# Nanobody mutations against a DUF1934 family protein

The surface covered by the binder is a patch of β-strands and adjoining loops on a DUF1934 family protein from Mycoplasma nasistruthionis. The binder is a 115-residue nanobody whose starting sequence cannot be placed on the target with confidence. All structures and binding effects here are model predictions, and experiments might show otherwise.

Target sequence: MNNKIKFKSVFTTLHDNKQQIIQFDAPLTIEEYPEEGFKQLIFNEPKLNQKNIIELYDNKAIFYTDNTTVELLQEGFGDVTINLTVPNNPNPIVMNWFTKVQEFTVSSNYLNFKYQMYSDKDTEAHTEFDLQIEIYQTEAN

Starting nanobody: QVQLVESGGGLVQAGGSLRLSCAASGFTVRRYNMYWYRQAPGKEREWVAAIKKFTTDTEYADSVKGRFTISRDNAKNTVYLQMNSLKPEDTAVYYCYVVGRGQYWGQGTQVTVSA

Predicted starting complex, target first:
């Protein structure tokens, strides 16, 4: 049996209401860490072949890509770290943003996260996200 | 809270070897890209090596390729820099660096390579 992920993220920049959709299916590796209270969903985004790791807990989810970490907390603000590379500068440039979750659903085969992202906790949200993840299986050859 | 503590620096003759350690607390080294930087007296700080989160993928500055190896021991929550074939121009304070919920630097460890 081969695990697969169906990933759909609809995100809206609130300044101009521009909406973008990222949607794909990909092979999925699931690693269980029951003594530590989480599992990892590991997959590559297929257009850029970018590795994604999602650490799932009952009350939070942490998304890792090569240059970003996005924390979604069921309660309160989560942290976002974005590493940026600037040509001719040997030091990385780092942006720190925040998330606030509006909907947090974690089940065995379905995840839904509705959240906002903020450059500053005391200002209005920059972007809204509606992320839906389905885990399914196909027959191995 | 995040803390990085380097150790293993010292005085060594050219051609020798040292292994630096960066013990981390307040986060798990597996989950973040980890970096070594160095700064020689009177020079700007420069990147030396990186190890990518969740993998053994590594990257090195041209000046150290083939001589230095970055590695990670997840069980000890520690990152290493194995430095071989040391040259006087490797003399610097070496810093461990991570980006998490902020930018964090260790205190640095002095490496001095004598002719």

Numbering is sequential along each chain and follows no antibody scheme. Each step mutates the current lead, the best nanobody up to that point.

## 1. G100R

G100R places a long, positive side chain in CDR3, where the glycine has no reliable contacts to report. According to the structural model, binding is essentially unaffected. The pose remains uncertain, and the starting design stays the lead.

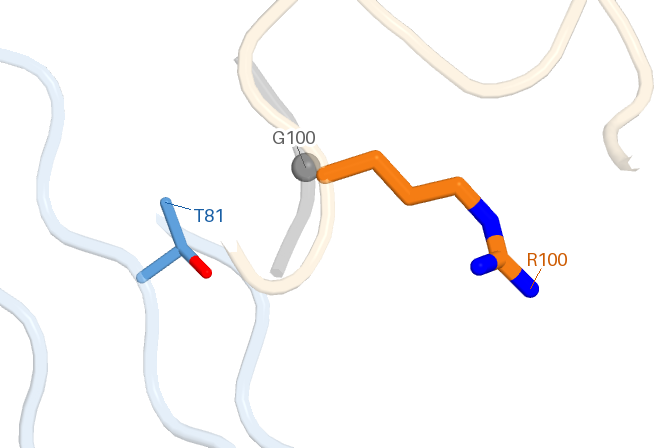
G100R near target T81, with the old side chain in gray, the new one in orange and target residues in blue. These views use one predicted model apiece and draw its polar contacts as dashes; the description keeps to bonds found in a majority of the models.

## 2. R31F

R31F makes an aromatic residue of a CDR1 arginine whose partners are undefined. Predicted binding worsens. With neither version reliably positioned, contacts cannot explain why.

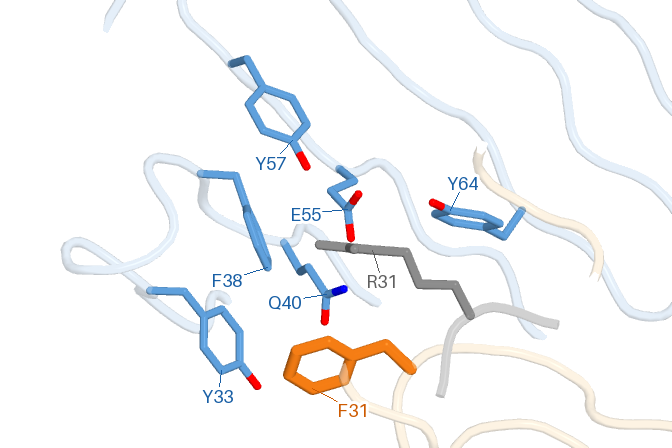
R31F with target F38, E55, Y57 and Y64.

## 3. R31H

R31H gives the same unplaced arginine a smaller, polar ring. Modelled affinity stands below that of the current lead. The pose is still unresolved, but both substitutions suggest that arginine's charge or reach is useful.

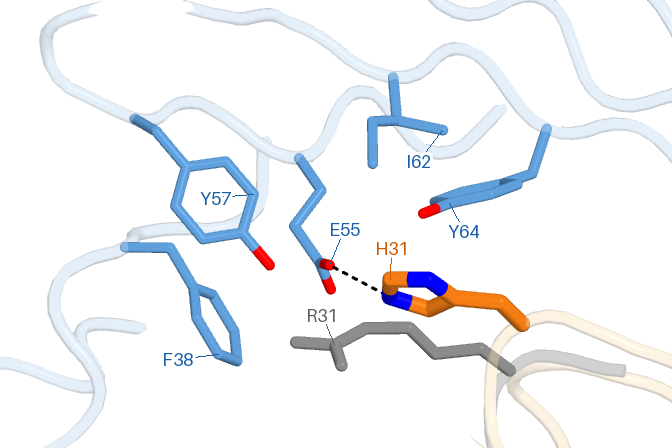
R31H with target F38, E55, Y57 and Y64.

## 4. N33D

N33D turns a CDR1 amide, also without established contacts, into a carboxylate. As a result, predicted affinity increases greatly, and the mutation is carried forward. The nanobody now has a defined pose, with D33 hydrogen bonding to target N83. A carboxylate is a good acceptor for that amide and may help anchor the loop.

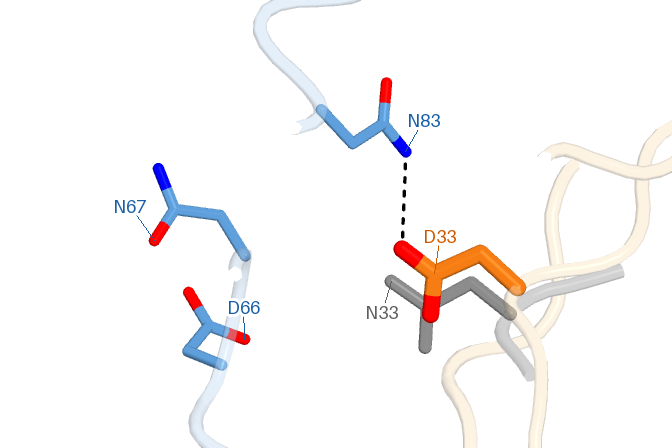
N33D with target D66, N67 and N83.

## 5. G100N

G100N adds an amide side chain to the glycine, whose backbone now hydrogen bonds to target T81. The model leaves binding about where it was. N100 makes no lasting target contact, so the T81 bond seems dispensable in this lead, which is retained.

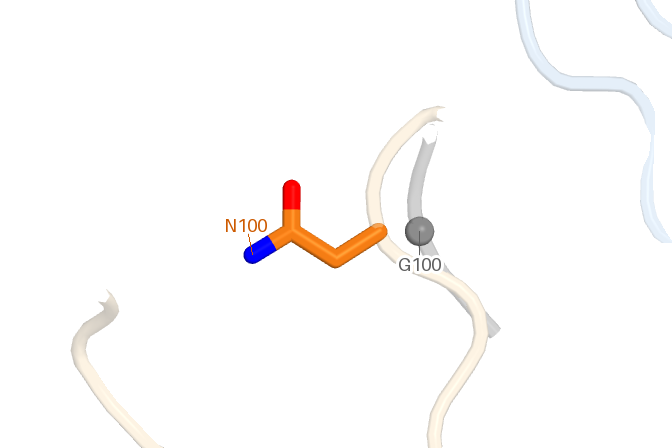
Close-up of G100N, with no target residue near enough to draw.

## 6. R101T

R101T shortens a CDR3 arginine that forms salt bridges with target E71 and D79 and rests against the latter. Computed binding holds, and the lead is unchanged. T101 only grazes target D79, T81 and N96, suggesting that the exposed salt bridges offer little net benefit.

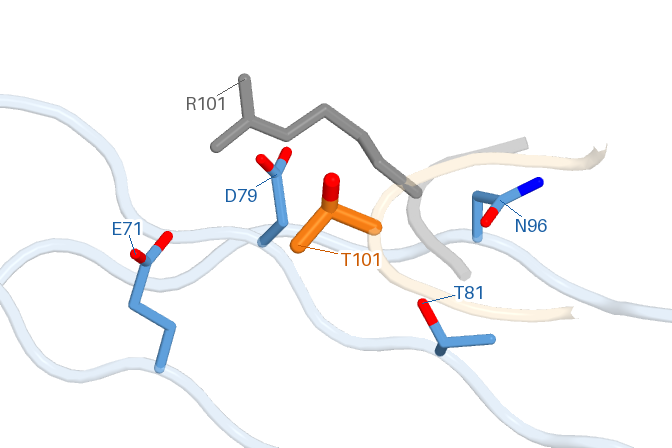
R101T with target E71, D79, T81 and N96.

## 7. E59S

E59S trims a CDR2 glutamate that brushes target P87. Expected affinity stands level with that of the current lead. Serine has no persistent partner, and the lost contact was probably too light to matter. E59 stays.

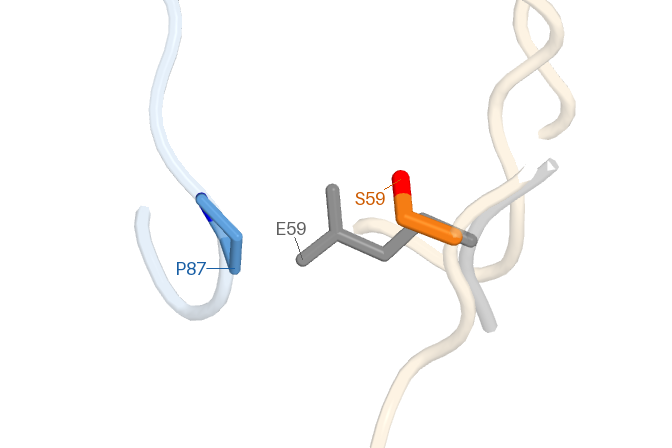
E59S with target P87.

## 8. K52H

K52H replaces the CDR2 lysine that forms a salt bridge with target D66. As a result, modelled affinity decreases. H52 does not engage the target steadily, and binder R101 also loses its bridge to target D79. Histidine, shorter and mostly neutral, is likely a poor partner for D66.

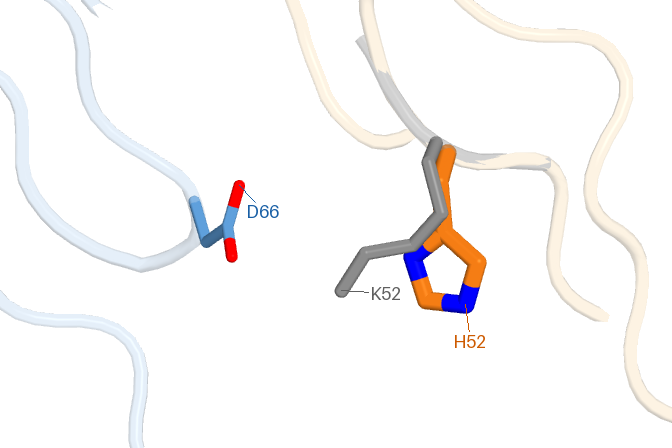
K52H with target D66.

## 9. G100E

G100E puts an acidic side chain on the glycine bonded through its backbone to target T81. According to the structural model, binding barely changes. The backbone bond survives, while binder K53 no longer lies against target Y64. The carboxylate finds no partner, and glycine is kept.

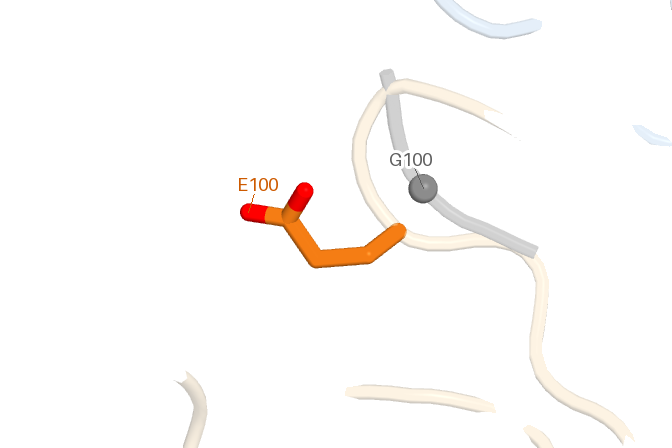
Close-up of G100E, with no target residue near enough to draw.

## 10. K53R

K53R exchanges a CDR2 lysine that lies against target Y64 and hydrogen bonds to the backbone of target T65 and D66. Predicted binding improves, and this design becomes the lead. R53 keeps the Y64 and T65 contacts and adds hydrogen bonds to target T69 and the T68 backbone, while binder K52 takes up the D66 backbone. Arginine's broad guanidinium group probably reaches more of this loop's acceptors than lysine can.

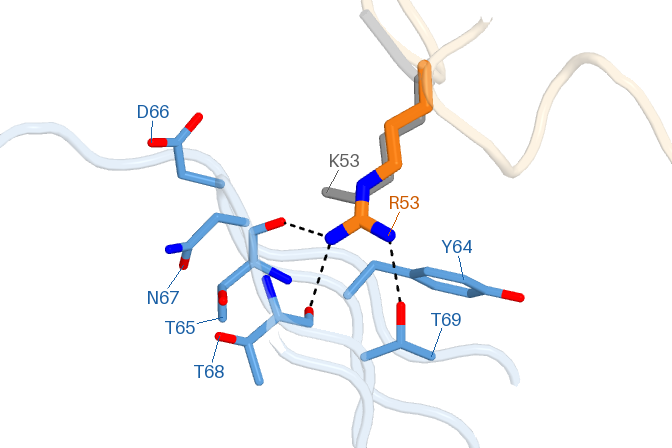
K53R with target Y64, T65, D66, T68 and T69.

## 11. Y35M

Y35M alters a CDR1 tyrosine that hydrogen bonds to target N83 and rests on T85. Computed affinity falls below that of the current lead. Methionine still covers T85 but makes no bond to N83, which probably matters. Binder E59 and V99 also lose their packing on target P87 and N83, respectively.

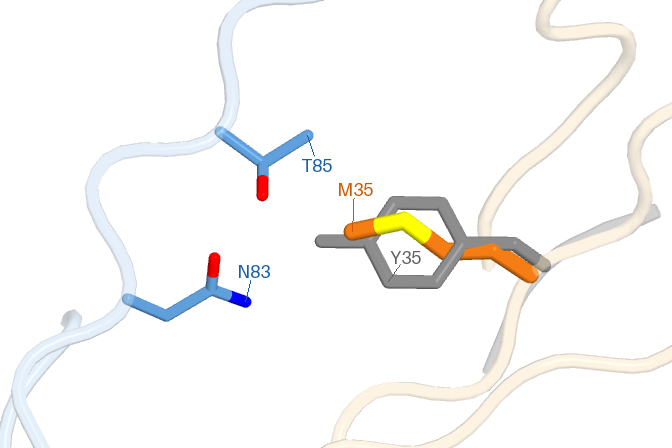
Y35M with target N83 and T85.

## 12. F54E

F54E puts a charge in place of the CDR2 ring that sits against target I53 and Y64. Affinity is predicted to decrease as a result. E54 touches I53 and gains a salt bridge with target K51, but leaves Y64. The bond from binder K52 to the target D66 backbone and the bridge from binder R101 to target D79 also disappear. Nonpolar coverage appears more valuable here than an ion pair.

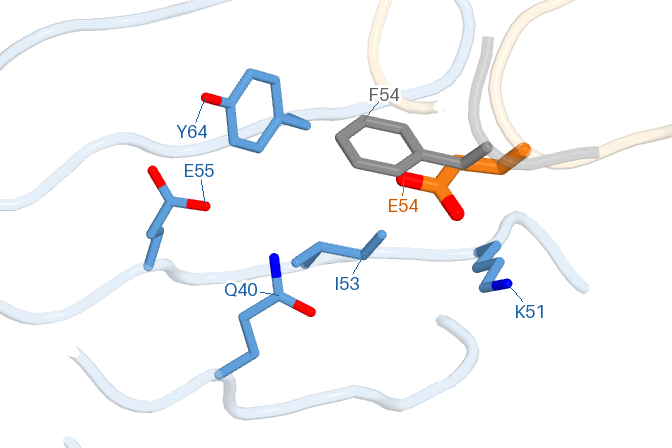
F54E with target K51, I53 and Y64.

## 13. R101L

R101L substitutes a hydrophobic side chain for the arginine, which in this lead packs and pairs with target D79, bonds through its backbone to N96 and sits near the like charge of K121. According to the structural model, binding increases greatly, giving a new lead. L101 nestles against target T69, E71 and D79, and the backbones of binder G100 and G102 gain hydrogen bonds to target T69 and T81, respectively. Since threonine brought no gain earlier, removing the charge is probably not enough. Leucine's bulk seems to seat CDR3 against the strands.

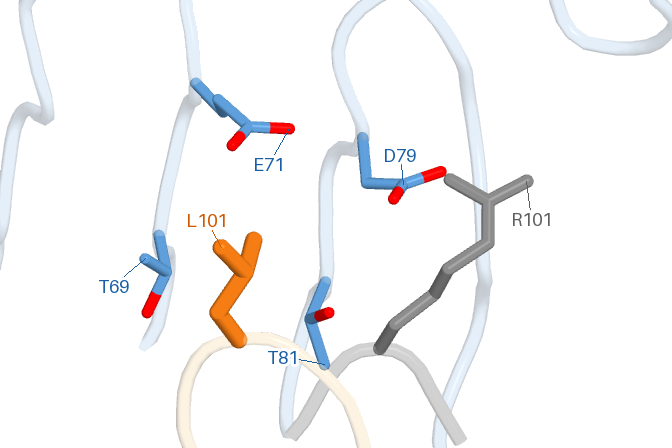
R101L with target T69, E71, D79 and T81, the old binder laid onto the new pose.

## 14. Y35F

Y35F removes only the hydroxyl from the tyrosine that bonds to target N83 and covers T85. Predicted binding worsens sharply. F35 merely skims N83, and binder D33 loses its own bond to that residue. Packing of binder K52 on target D66 and the bond from binder G100 to target T69 go too, although binder R31 picks up target E36 and F38. Together with Y35M, this points to the hydroxyl as an organizer of the polar contacts around N83.

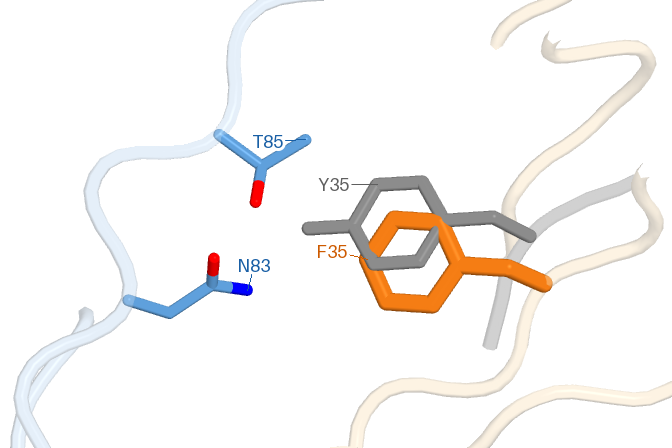
Y35F with target N83 and T85.

## 15. Y97G

Y97G deletes the side chain at the base of CDR3 that lies on target P92. Modelled affinity stands far below that of the current lead. Glycine holds no contact. Binder V99 and Q103 now meet P92, binder Y37 shifts from P92 to target P90, and binder E44 and K52 lose packing. The tyrosine ring likely provides a flat seat for the proline that its neighbours cannot replace.

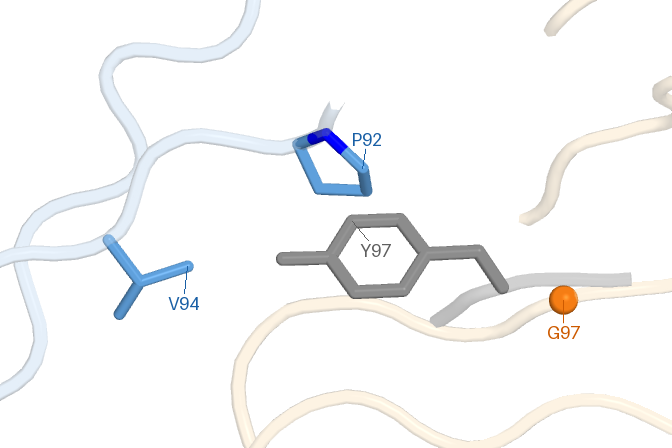
Y97G with target P92 and V94.

## 16. G100E

G100E is now made in a lead where the glycine backbone bonds to both target T69 and T81. This time, predicted affinity decreases steeply. E100 keeps the T81 bond, packs against T81 and N83 and hydrogen bonds to N83, but the T69 bond is gone. Binder L101 leaves target T69 and E71, and binder R31 leaves target Y64. The more closely seated CDR3 apparently has no room for a side chain tolerated in step 9.

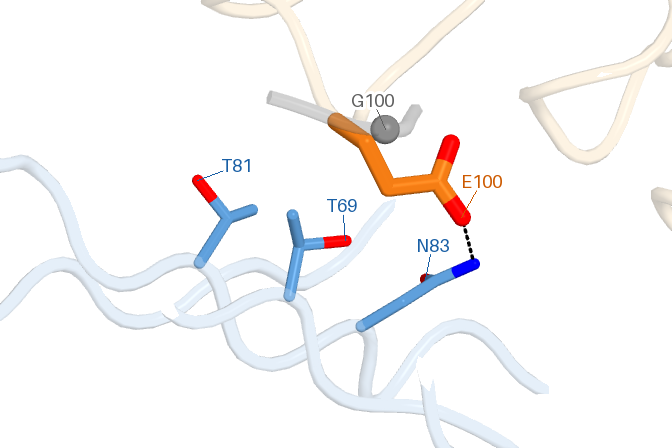
G100E with target T69, T81 and N83.

## 17. Y97R

Y97R swaps the ring lying on target P92 for a flexible, charged side chain. According to the structural model, binding decreases greatly. R97 still touches P92, but binder E44 and R45 lose their contacts with target P90, and binder Y35 lifts off target T85, while binder R31 gains target F38. As with glycine, losing the rigid ring seems to disturb the surrounding interface.

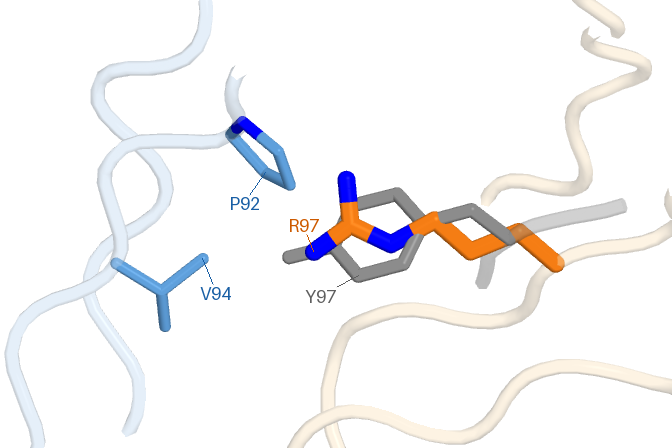
Y97R with target P92 and V94.

## The final design and what the target favors

The best design is the lead from step 13, N33D/K53R/R101L. It has a confidently modelled interface and is predicted to bind far better than the start.

Final nanobody: QVQLVESGGGLVQAGGSLRLSCAASGFTVRRYDMYWYRQAPGKEREWVAAIKRFTTDTEYADSVKGRFTISRDNAKNTVYLQMNSLKPEDTAVYYCYVVGLGQYWGQGTQVTVSA

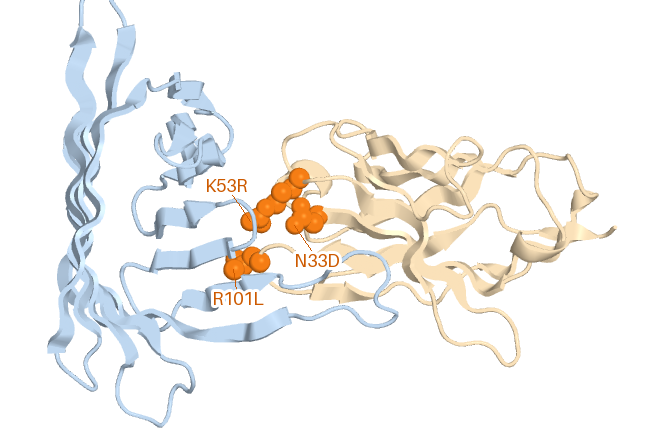
The final complex, with the target in pale blue, the binder in pale orange and the side chains that differ from the start as orange spheres.

The predictions favor hydrogen-bonding partners for target N83, namely a carboxylate at binder position 33 and a tyrosine hydroxyl at 35. Around target Y64 and the D66 loop, they favor long, basic side chains, with lysine at binder 52 and arginine at 53, alongside a nonpolar ring at 54. Arginine is also preferred at binder 31, where it finally pairs with target E55 and contacts Y64.

In CDR3, the preference is for leucine at 101, despite the acidic target residues nearby, and for glycine at 100 once the backbone bonds to both target T69 and T81. The target's proline-rich loop favors aromatic packing, with binder Y97 meeting P92 alongside framework Y37 and W105, which were not varied. Binder position 59 appears tolerant.

The predictions argue against removing the hydroxyl at binder 35, the basic residues at 31 and 52 or the rings at 54 and 97, and against glutamate at 100 in the seated loop. On this surface, a new salt bridge or hydrogen bond is not expected to make up for displaced packing.